The target is a ParE-like toxin domain-containing protein from Nitrospirillum amazonense.

Target sequence: MQSRATKGFWRLYRQLPRNIRKSAKRAYVMWKMDPQYAALHFKRLNTKEPMYSIRVGLHYRALGLFEGDTIYWFWIGTHADYDTLIR

Starting minibinder sequence: MPGPLDDLLMQLFEVFAEFVGDPDGDAYDDIFDEAEDALMEVMDEYDEDELSSEIIKKIVSKVKSIFSKTKKYKKVLKKLINILENFLASQ

Structure prediction before any mutation:
Amino acid sequence: MQSRATKGFWRLYRQLPRNIRKSAKRAYVMWKMDPQYAALHFKRLNTKEPMYSIRVGLHYRALGLFEGDTIYWFWIGTHADYDTLIR
Amino acid sequence: MPGPLDDLLMQLFEVFAEFVGDPDGDAYDDIFDEAEDALMEVMDEYDEDELSSEIIKKIVSKVKSIFSKTKKYKKVLKKLINILENFLASQ
């Protein structure tokens, strides 16, 4: 399974505090080794599109769309913004 | 959809991610945060859709300068430079 990230993802990523960018890197490494590691909470959302969420630290989430053999990371932000996005 | 710059950023991100949690965490975190900040600043400066060899060479120079501050992470520097120069060659 391959990862790519969109221009929108990188714009949001650049706005993150340094410690959250570090948490994103840790989450990515763990996800690459074991996508089903429990603390990641990597899961398919209840949406028409094959959207997946992953936990980034305690208070952040990232979103990806699965297409073919690739996940396209397109969003990262606070859990509060995530709740607003997916309601 | 991701473009060539977005894929370059993904490759660079993967190198930085590989070294998260180094035993020298404070020094490691500072240098990698500095390098990542420098990359993002250069890319904001030149609108990400229009990369040129001058922009990539500027990034290479900044990365070398940042990592010259330490004896550690020579392997990381080599990986970053290789990725950037391969991207430049592919353009």
């Amino acid at each position: 399974m391959q990862s790519r990230a969109t221009k929108g993802f990188w714009r949001l990523y650049r706005q993150l505090p340094r410690n959250i960018r570090k948490s994103a890197k840790r989450a990515y490494v763990m996800w690459k080794m074991d996508p089903q590691y429990a603390a990641l909470h990597f899961k398919r959302l209840n949406t028409k599109e094959p959207m997946y969420s992953i936990r980034v630290g305690l208070h952040y989430r990232a979103l990806g769309l699965f297409e073919g053999d690739t996940i396209y990371w397109f969003w990262i932000g606070t859990h509060a913004d995530y709740d607003t996005l997916i309601r | 959809m991701p473009g060539p710059l977005d894929d370059l950023l993904m490759q660079l991100f993967e190198v930085f991610a590989e070294f998260v949690g180094d035993p020298d965490g404070d020094a490691y975190d500072d240098i990698f945060d500095e390098a990542e900040d420098a990359l993002m600043e250069v890319m904001d400066e030149y609108d990400e859709d229009e990369l040129s060899s001058e922009i990539i060479k500027k990034i290479v120079s900044k990365v070398k300068s940042i990592f010259s501050k330490t004896k550690k992470y020579k392997k990381v520097l080599k990986k970053l430079i290789n990725i950037l120069e391969n991207f430049l060659a592919s353009q």

All structures and effects described here come from computation, and none has been measured by experiment.

The first design carries the binder substitutions D6E/E36R and is predicted to bind far more weakly than the starting sequence, which remains the current lead. No reliable bound arrangement emerges. In the lead, binder D6 rests against target K7 and W10, while binder E36 hydrogen-bonds to target Y13 and forms salt bridges with R21 and K25. An arginine would plausibly be repelled by these basic neighbours, although the two substitutions are not separated here.

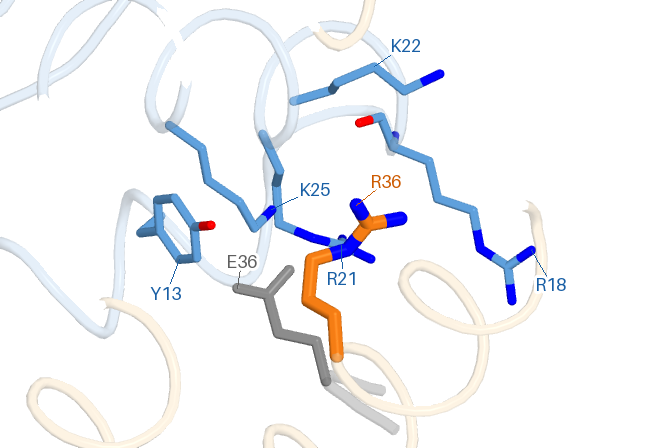
Binder E36R near target Y13, R18, R21, K22 and K25, with the variant laid onto the earlier pose and the old side chain in gray, the new one in orange and target residues in blue. The close-ups each come from a single predicted structure, whose polar contacts are dashed; the description keeps to bonds found in a majority of the models.

With F13A/E36R, predicted binding is again far weaker, and the binder cannot be placed with confidence. Binder F13, in the first helix, normally sits among target W10, Y13, K25 and Y28. Alanine is too small to fill this largely aromatic site, so lost packing probably compounds the charge reversal at binder position 36.

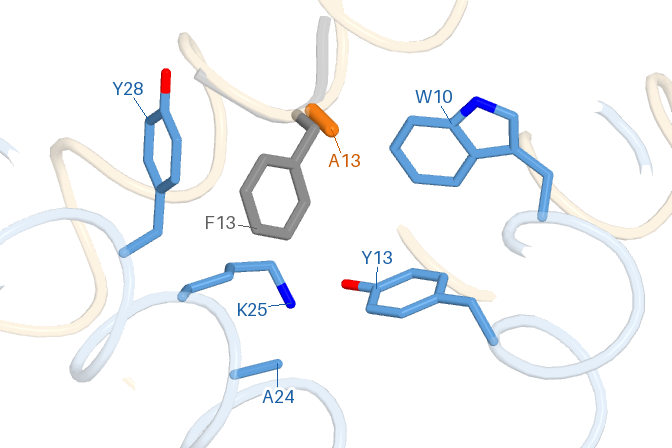
Binder F13A, superimposed on the earlier pose, with target W10, Y13, A24, K25 and Y28.

D33G/E36D, in the binder's second helix, is predicted to be neutral and is not adopted. Glycine gives up most of the contact that binder D33 makes with target R18, while binder D29 gains a backbone hydrogen bond to that arginine. The shorter acid at position 36 no longer reaches target Y13 but keeps its salt bridges with R21 and K25. The hydrogen bond to the tyrosine therefore appears dispensable.

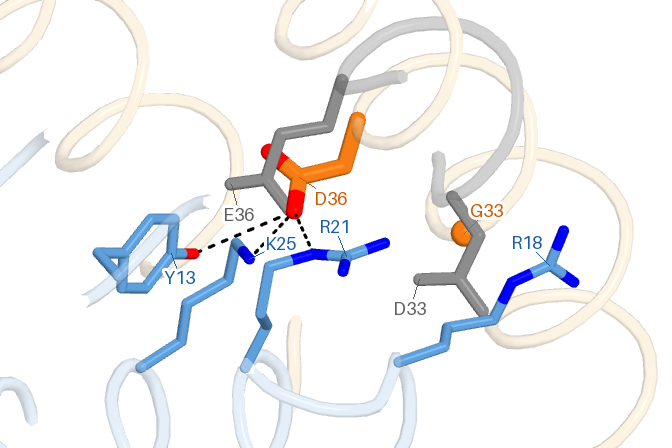
Binder E36D and D33G with target Y13, R18, R21 and K25.

The design E14D/D29E is inferior by the score. Binder D14 retains the hydrogen bond to target Y28 and adds a salt bridge with K32, but loses the glutamate's packing against the tyrosine. Binder E29 reaches target K22 and R26, where the aspartate had no steady partner. Elsewhere, binder A17 and V20 lose contact with target K25, and V20 with R26 as well. The lost packing may outweigh the new ion pairs.

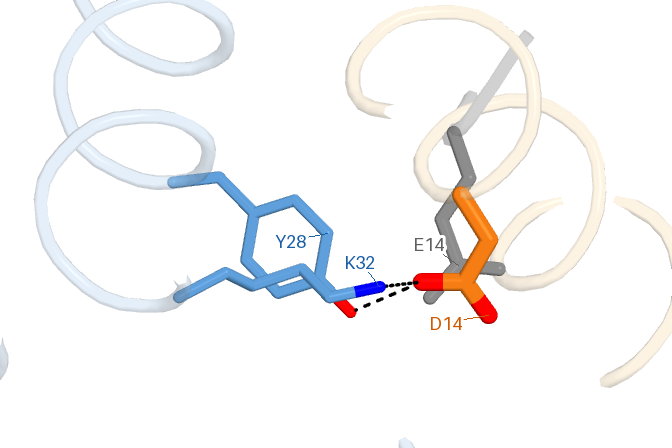
Binder E14D with target Y28 and K32.

M10F/G21D is predicted to bind more tightly and becomes the current lead. In the first helix, binder M10 contacts only target W10 and Y28; phenylalanine keeps these and extends to the target's strand residues S3, R4, A5 and W73. The broad, rigid ring seems to fill this site more completely. In the loop that follows, binder D21 forms a salt bridge with target R26, which glycine only grazed, and binder D30 and D33 gain salt bridges with target R18. Either substitution could contribute, and both are carried forward.

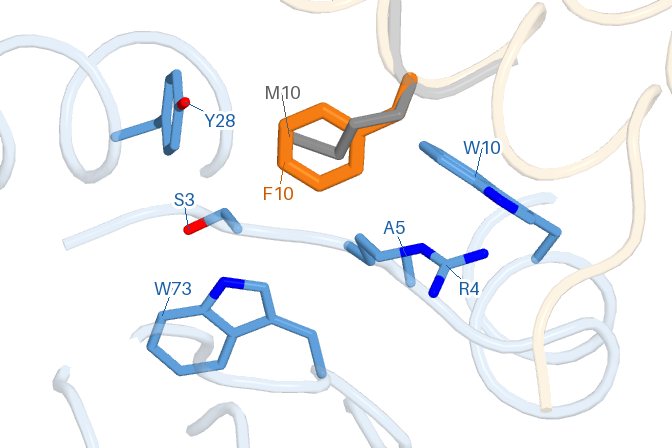
Binder M10F with target S3, R4, A5, W10, Y28 and W73.

Applied to this lead, M1A/F10M is predicted to be deleterious. The restored methionine at position 10 again reaches only target W10 and Y28, and alanine at the binder's N-terminus loses the contact of M1 with target Y72. Binder D21 is still present, so the decline is consistent with a real contribution from the phenylalanine, though the terminal substitution may share the cost.

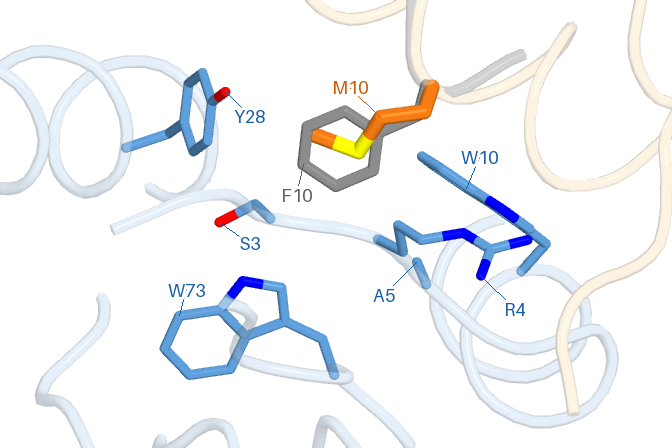
Binder F10M with target S3, R4, A5, W10, Y28 and W73.

For D7L/D47N, predicted binding is weaker than for the current lead. Binder D7 forms a salt bridge with target R4, whereas leucine offers no charge and hardly meets the arginine; binder P2 also loses its packing there. Binder position 47 lies in a loop with little target contact as either aspartate or asparagine. The loosened hold on target R4 is thus the likelier cause.

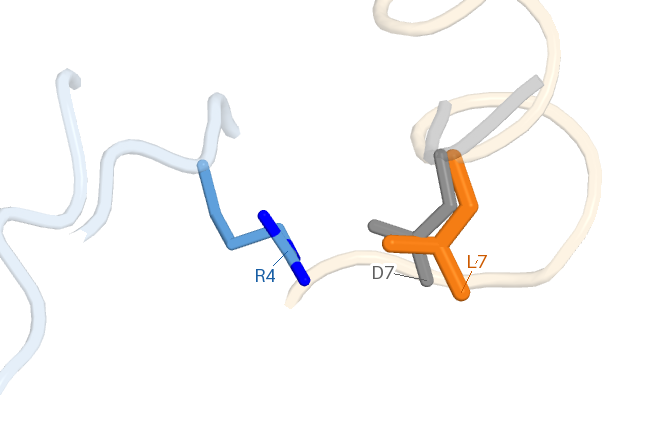
Binder D7L with target R4.

P2T/F13Y is far inferior by the score. Binder T2 keeps most of the proline's contacts and hydrogen-bonds to target R4, but loses T6. The new binder tyrosine still lies against target W10, K25 and Y28, yet exchanges packing against target Y13 for a hydrogen bond. Nearby, binder E14 and A17 lose their packing with target Y28 and K25, respectively. Accommodating the hydroxyl may unseat the first helix, although an effect of the threonine cannot be excluded.

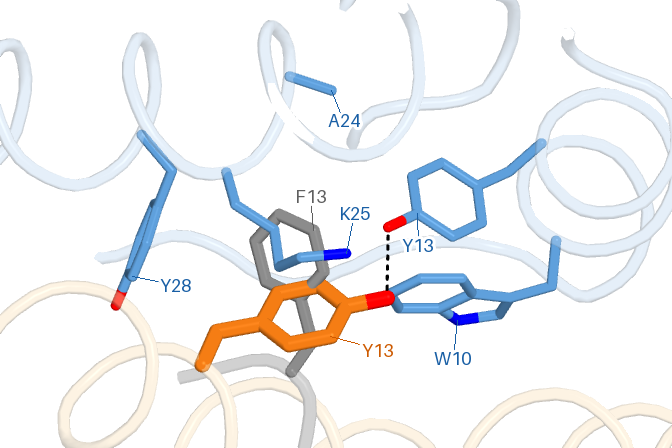
Binder F13Y with target W10, Y13, A24, K25 and Y28.

The design F13I/F32D is predicted to bind far more weakly and yields no trustworthy model of the complex. Isoleucine is hydrophobic, but its short, branched side chain probably cannot reproduce the flat surface that binder F13 presents to target W10, Y13 and Y28. Binder F32 only brushes target K25, so any harm from placing an aspartate there might arise within the binder's own fold.

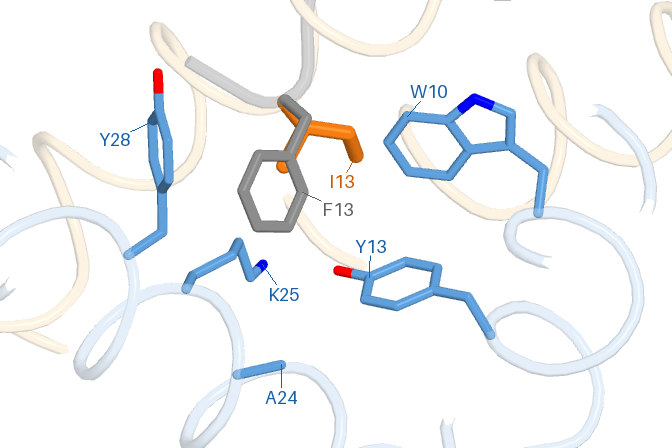
Binder F13I with target W10, Y13, A24, K25 and Y28.

F10M/D21A gives weaker predicted binding. The methionine contacts target R4, W10 and Y28 but leaves S3, A5 and W73, and the alanine cannot maintain the salt bridge of binder D21 with target R26. This design removes both the ring and the charge that distinguish the current lead from the start, which supports their joint value without apportioning it.

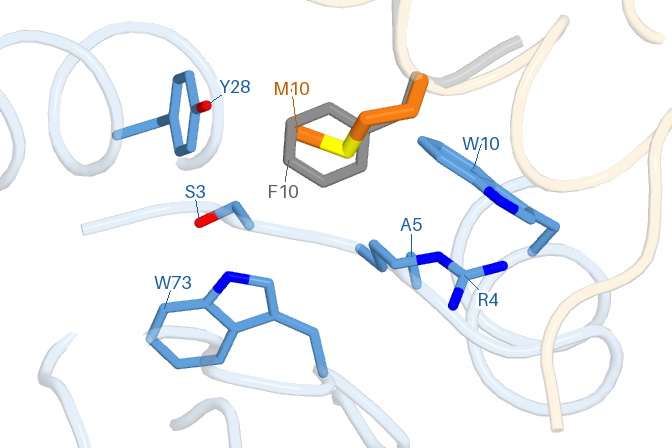
Binder F10M among target S3, R4, A5, W10, Y28 and W73.

The pair P2E/D29E is predicted to be strongly deleterious. Binder P2 lies across target R4, A5, T6 and Y72; glutamate gains a salt bridge with R4 but abandons A5 and T6. Binder E29 keeps the aspartate's salt bridge with target K22 while losing its packing there. Proline may help by holding the N-terminal loop in shape, but these modest contact changes do not fully explain so large a decline.

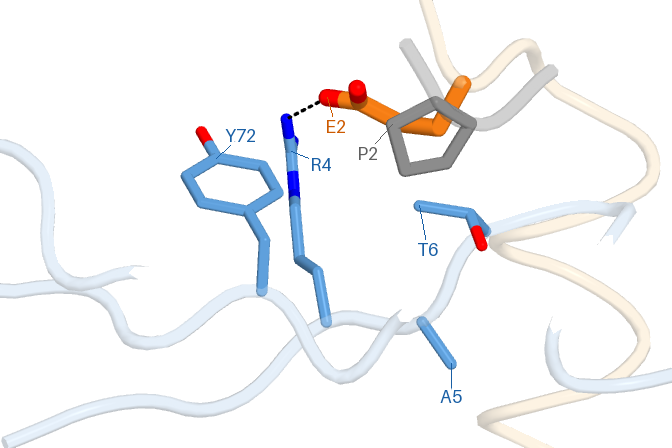
Binder P2E with target R4, A5, T6 and Y72.

With F13L/D29I, the design is far inferior by the score. Binder L13 reaches target K25 and Y28 but no longer W10 or Y13, and binder I29 touches target K22 without the former salt bridge. Binder E14 and A17 again lose packing. Alanine, tyrosine, isoleucine and leucine at binder position 13 have each accompanied a large decline, which suggests a specific need for phenylalanine even though each came with a second substitution.

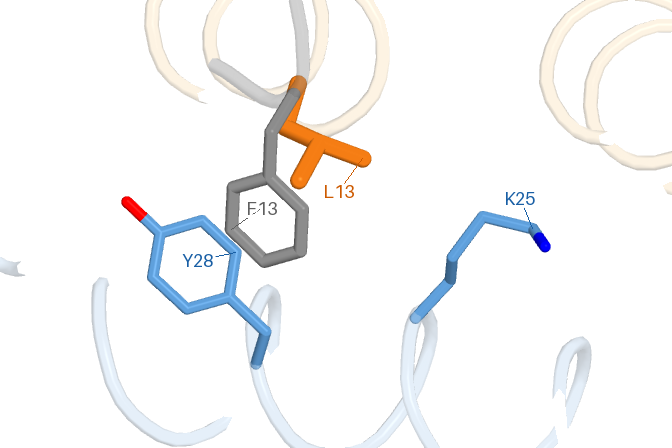
Binder F13L with target K25 and Y28, the old binder laid onto the new pose.

D6E/E36K is predicted to bind far more weakly than the current lead. Binder E6 keeps contact with target K7 but loses the packing and backbone hydrogen bond that D6 makes with W10. Binder K36 lies against target Y13, as the glutamate does in this lead, while the salt bridges from binder D29 to target K22 and from binder D33 to target R18 disappear. As with arginine, a positive charge at position 36 probably suits this basic surface poorly.

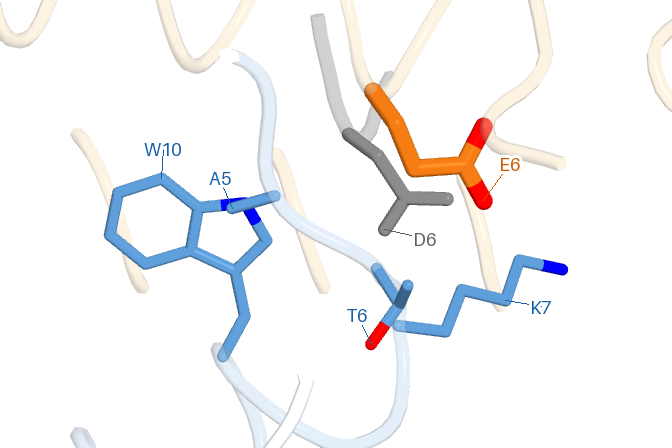
Binder D6E with target A5, T6, K7 and W10.

For A17N/D30N, predicted binding is much weaker. Binder N17 still contacts target K25, but binder F13, one helical turn away, loses its packing against target K25 and Y28. The larger polar side chain may prevent the helix from approaching closely. Meanwhile, neutralizing binder D30 removes its salt bridge with target R18, so either substitution could be responsible.

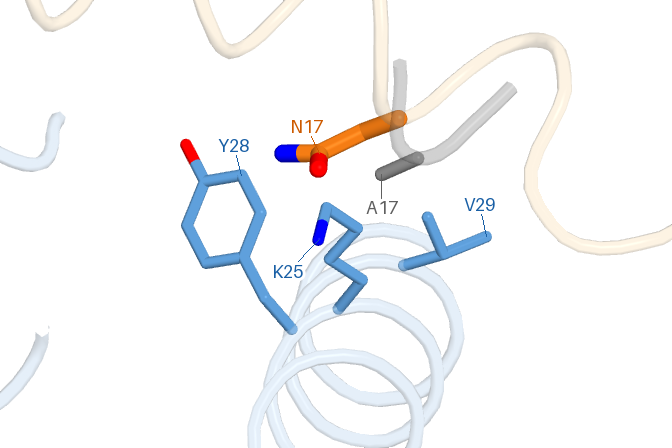
Binder A17N with target K25, Y28 and V29.

E14D/F16H is inferior by the score. Binder H16 packs against and hydrogen-bonds to target K25, which the phenylalanine scarcely reaches. Binder D14, however, pairs with target K32 and gives up both the hydrogen bond and the packing with Y28. Both designs containing E14D lose that packing and decline, suggesting that the extra methylene of glutamate is useful here.

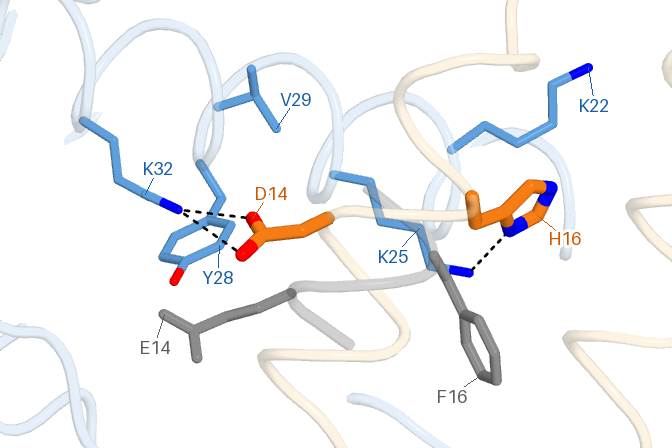
Binder E14D and F16H with target K22, K25, Y28, V29 and K32.

The design D6E/E36H is predicted to bind more tightly and becomes the current lead. Where binder E36 contacts only target Y13, histidine lies against W10, Y13 and R14 and hydrogen-bonds to the backbone of W10. Binder E6 packs against target K7 and W10, though without the aspartate's backbone hydrogen bond. This design differs from D6E/E36K only at position 36, so the predictions clearly prefer histidine to lysine, plausibly because its mostly uncharged ring can pack among aromatic and basic groups without repulsion. Whether D6E itself helps remains unresolved.

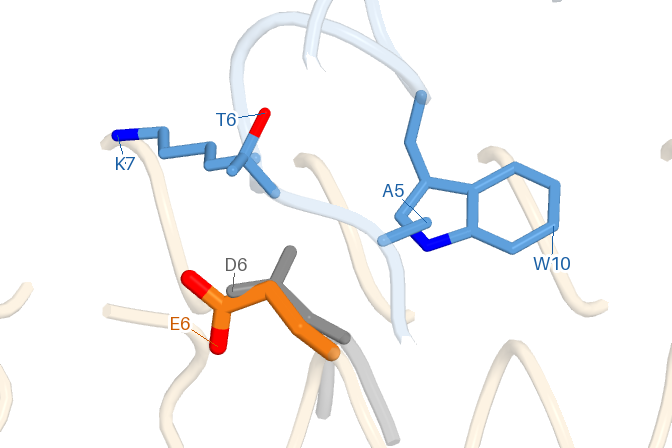
Binder D6E with target A5, T6, K7 and W10.

The best design overall carries D6E/M10F/G21D/E36H. It is far superior to the starting binder by the score, and its interface is predicted with confidence.

Final sequence: MPGPLEDLLFQLFEVFAEFVDDPDGDAYDDIFDEAHDALMEVMDEYDEDELSSEIIKKIVSKVKSIFSKTKKYKKVLKKLINILENFLASQ

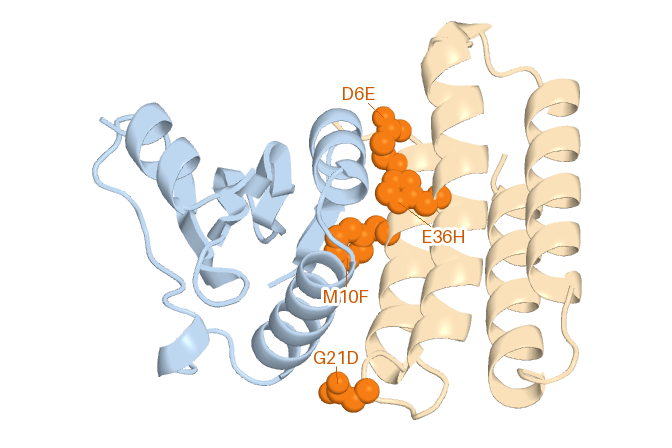
The whole final complex, with the target in pale blue, the binder in pale orange and side chains that differ from the start as orange spheres.

The predictions favor a binder with an aromatic centre and an acidic rim, although paired substitutions leave most individual preferences as inferences. At the centre, binder F10 and F13 both pack against target W10 and Y28, with F10 extending to the target's S3–A5 strand and F13 to target Y13 and K25. Binder H36 adds a ring beside target W10, Y13 and R14; an acid is also tolerated at that position. Proline at binder position 2, glutamate at 14 and a small alanine at 17 appear to support this packing. Around the rim, the favored design pairs binder D7 with target R4, D21 with target R26, and D29, D30 and D33 with the target's basic stretch from R18 to K25.

The predictions disfavor arginine or lysine at binder position 36, every tested replacement of F13, a return to methionine at 10, and removal of the charges at 7, 21, 29 or 30. They also tend to disfavor gaining a salt bridge or hydrogen bond at the expense of established packing.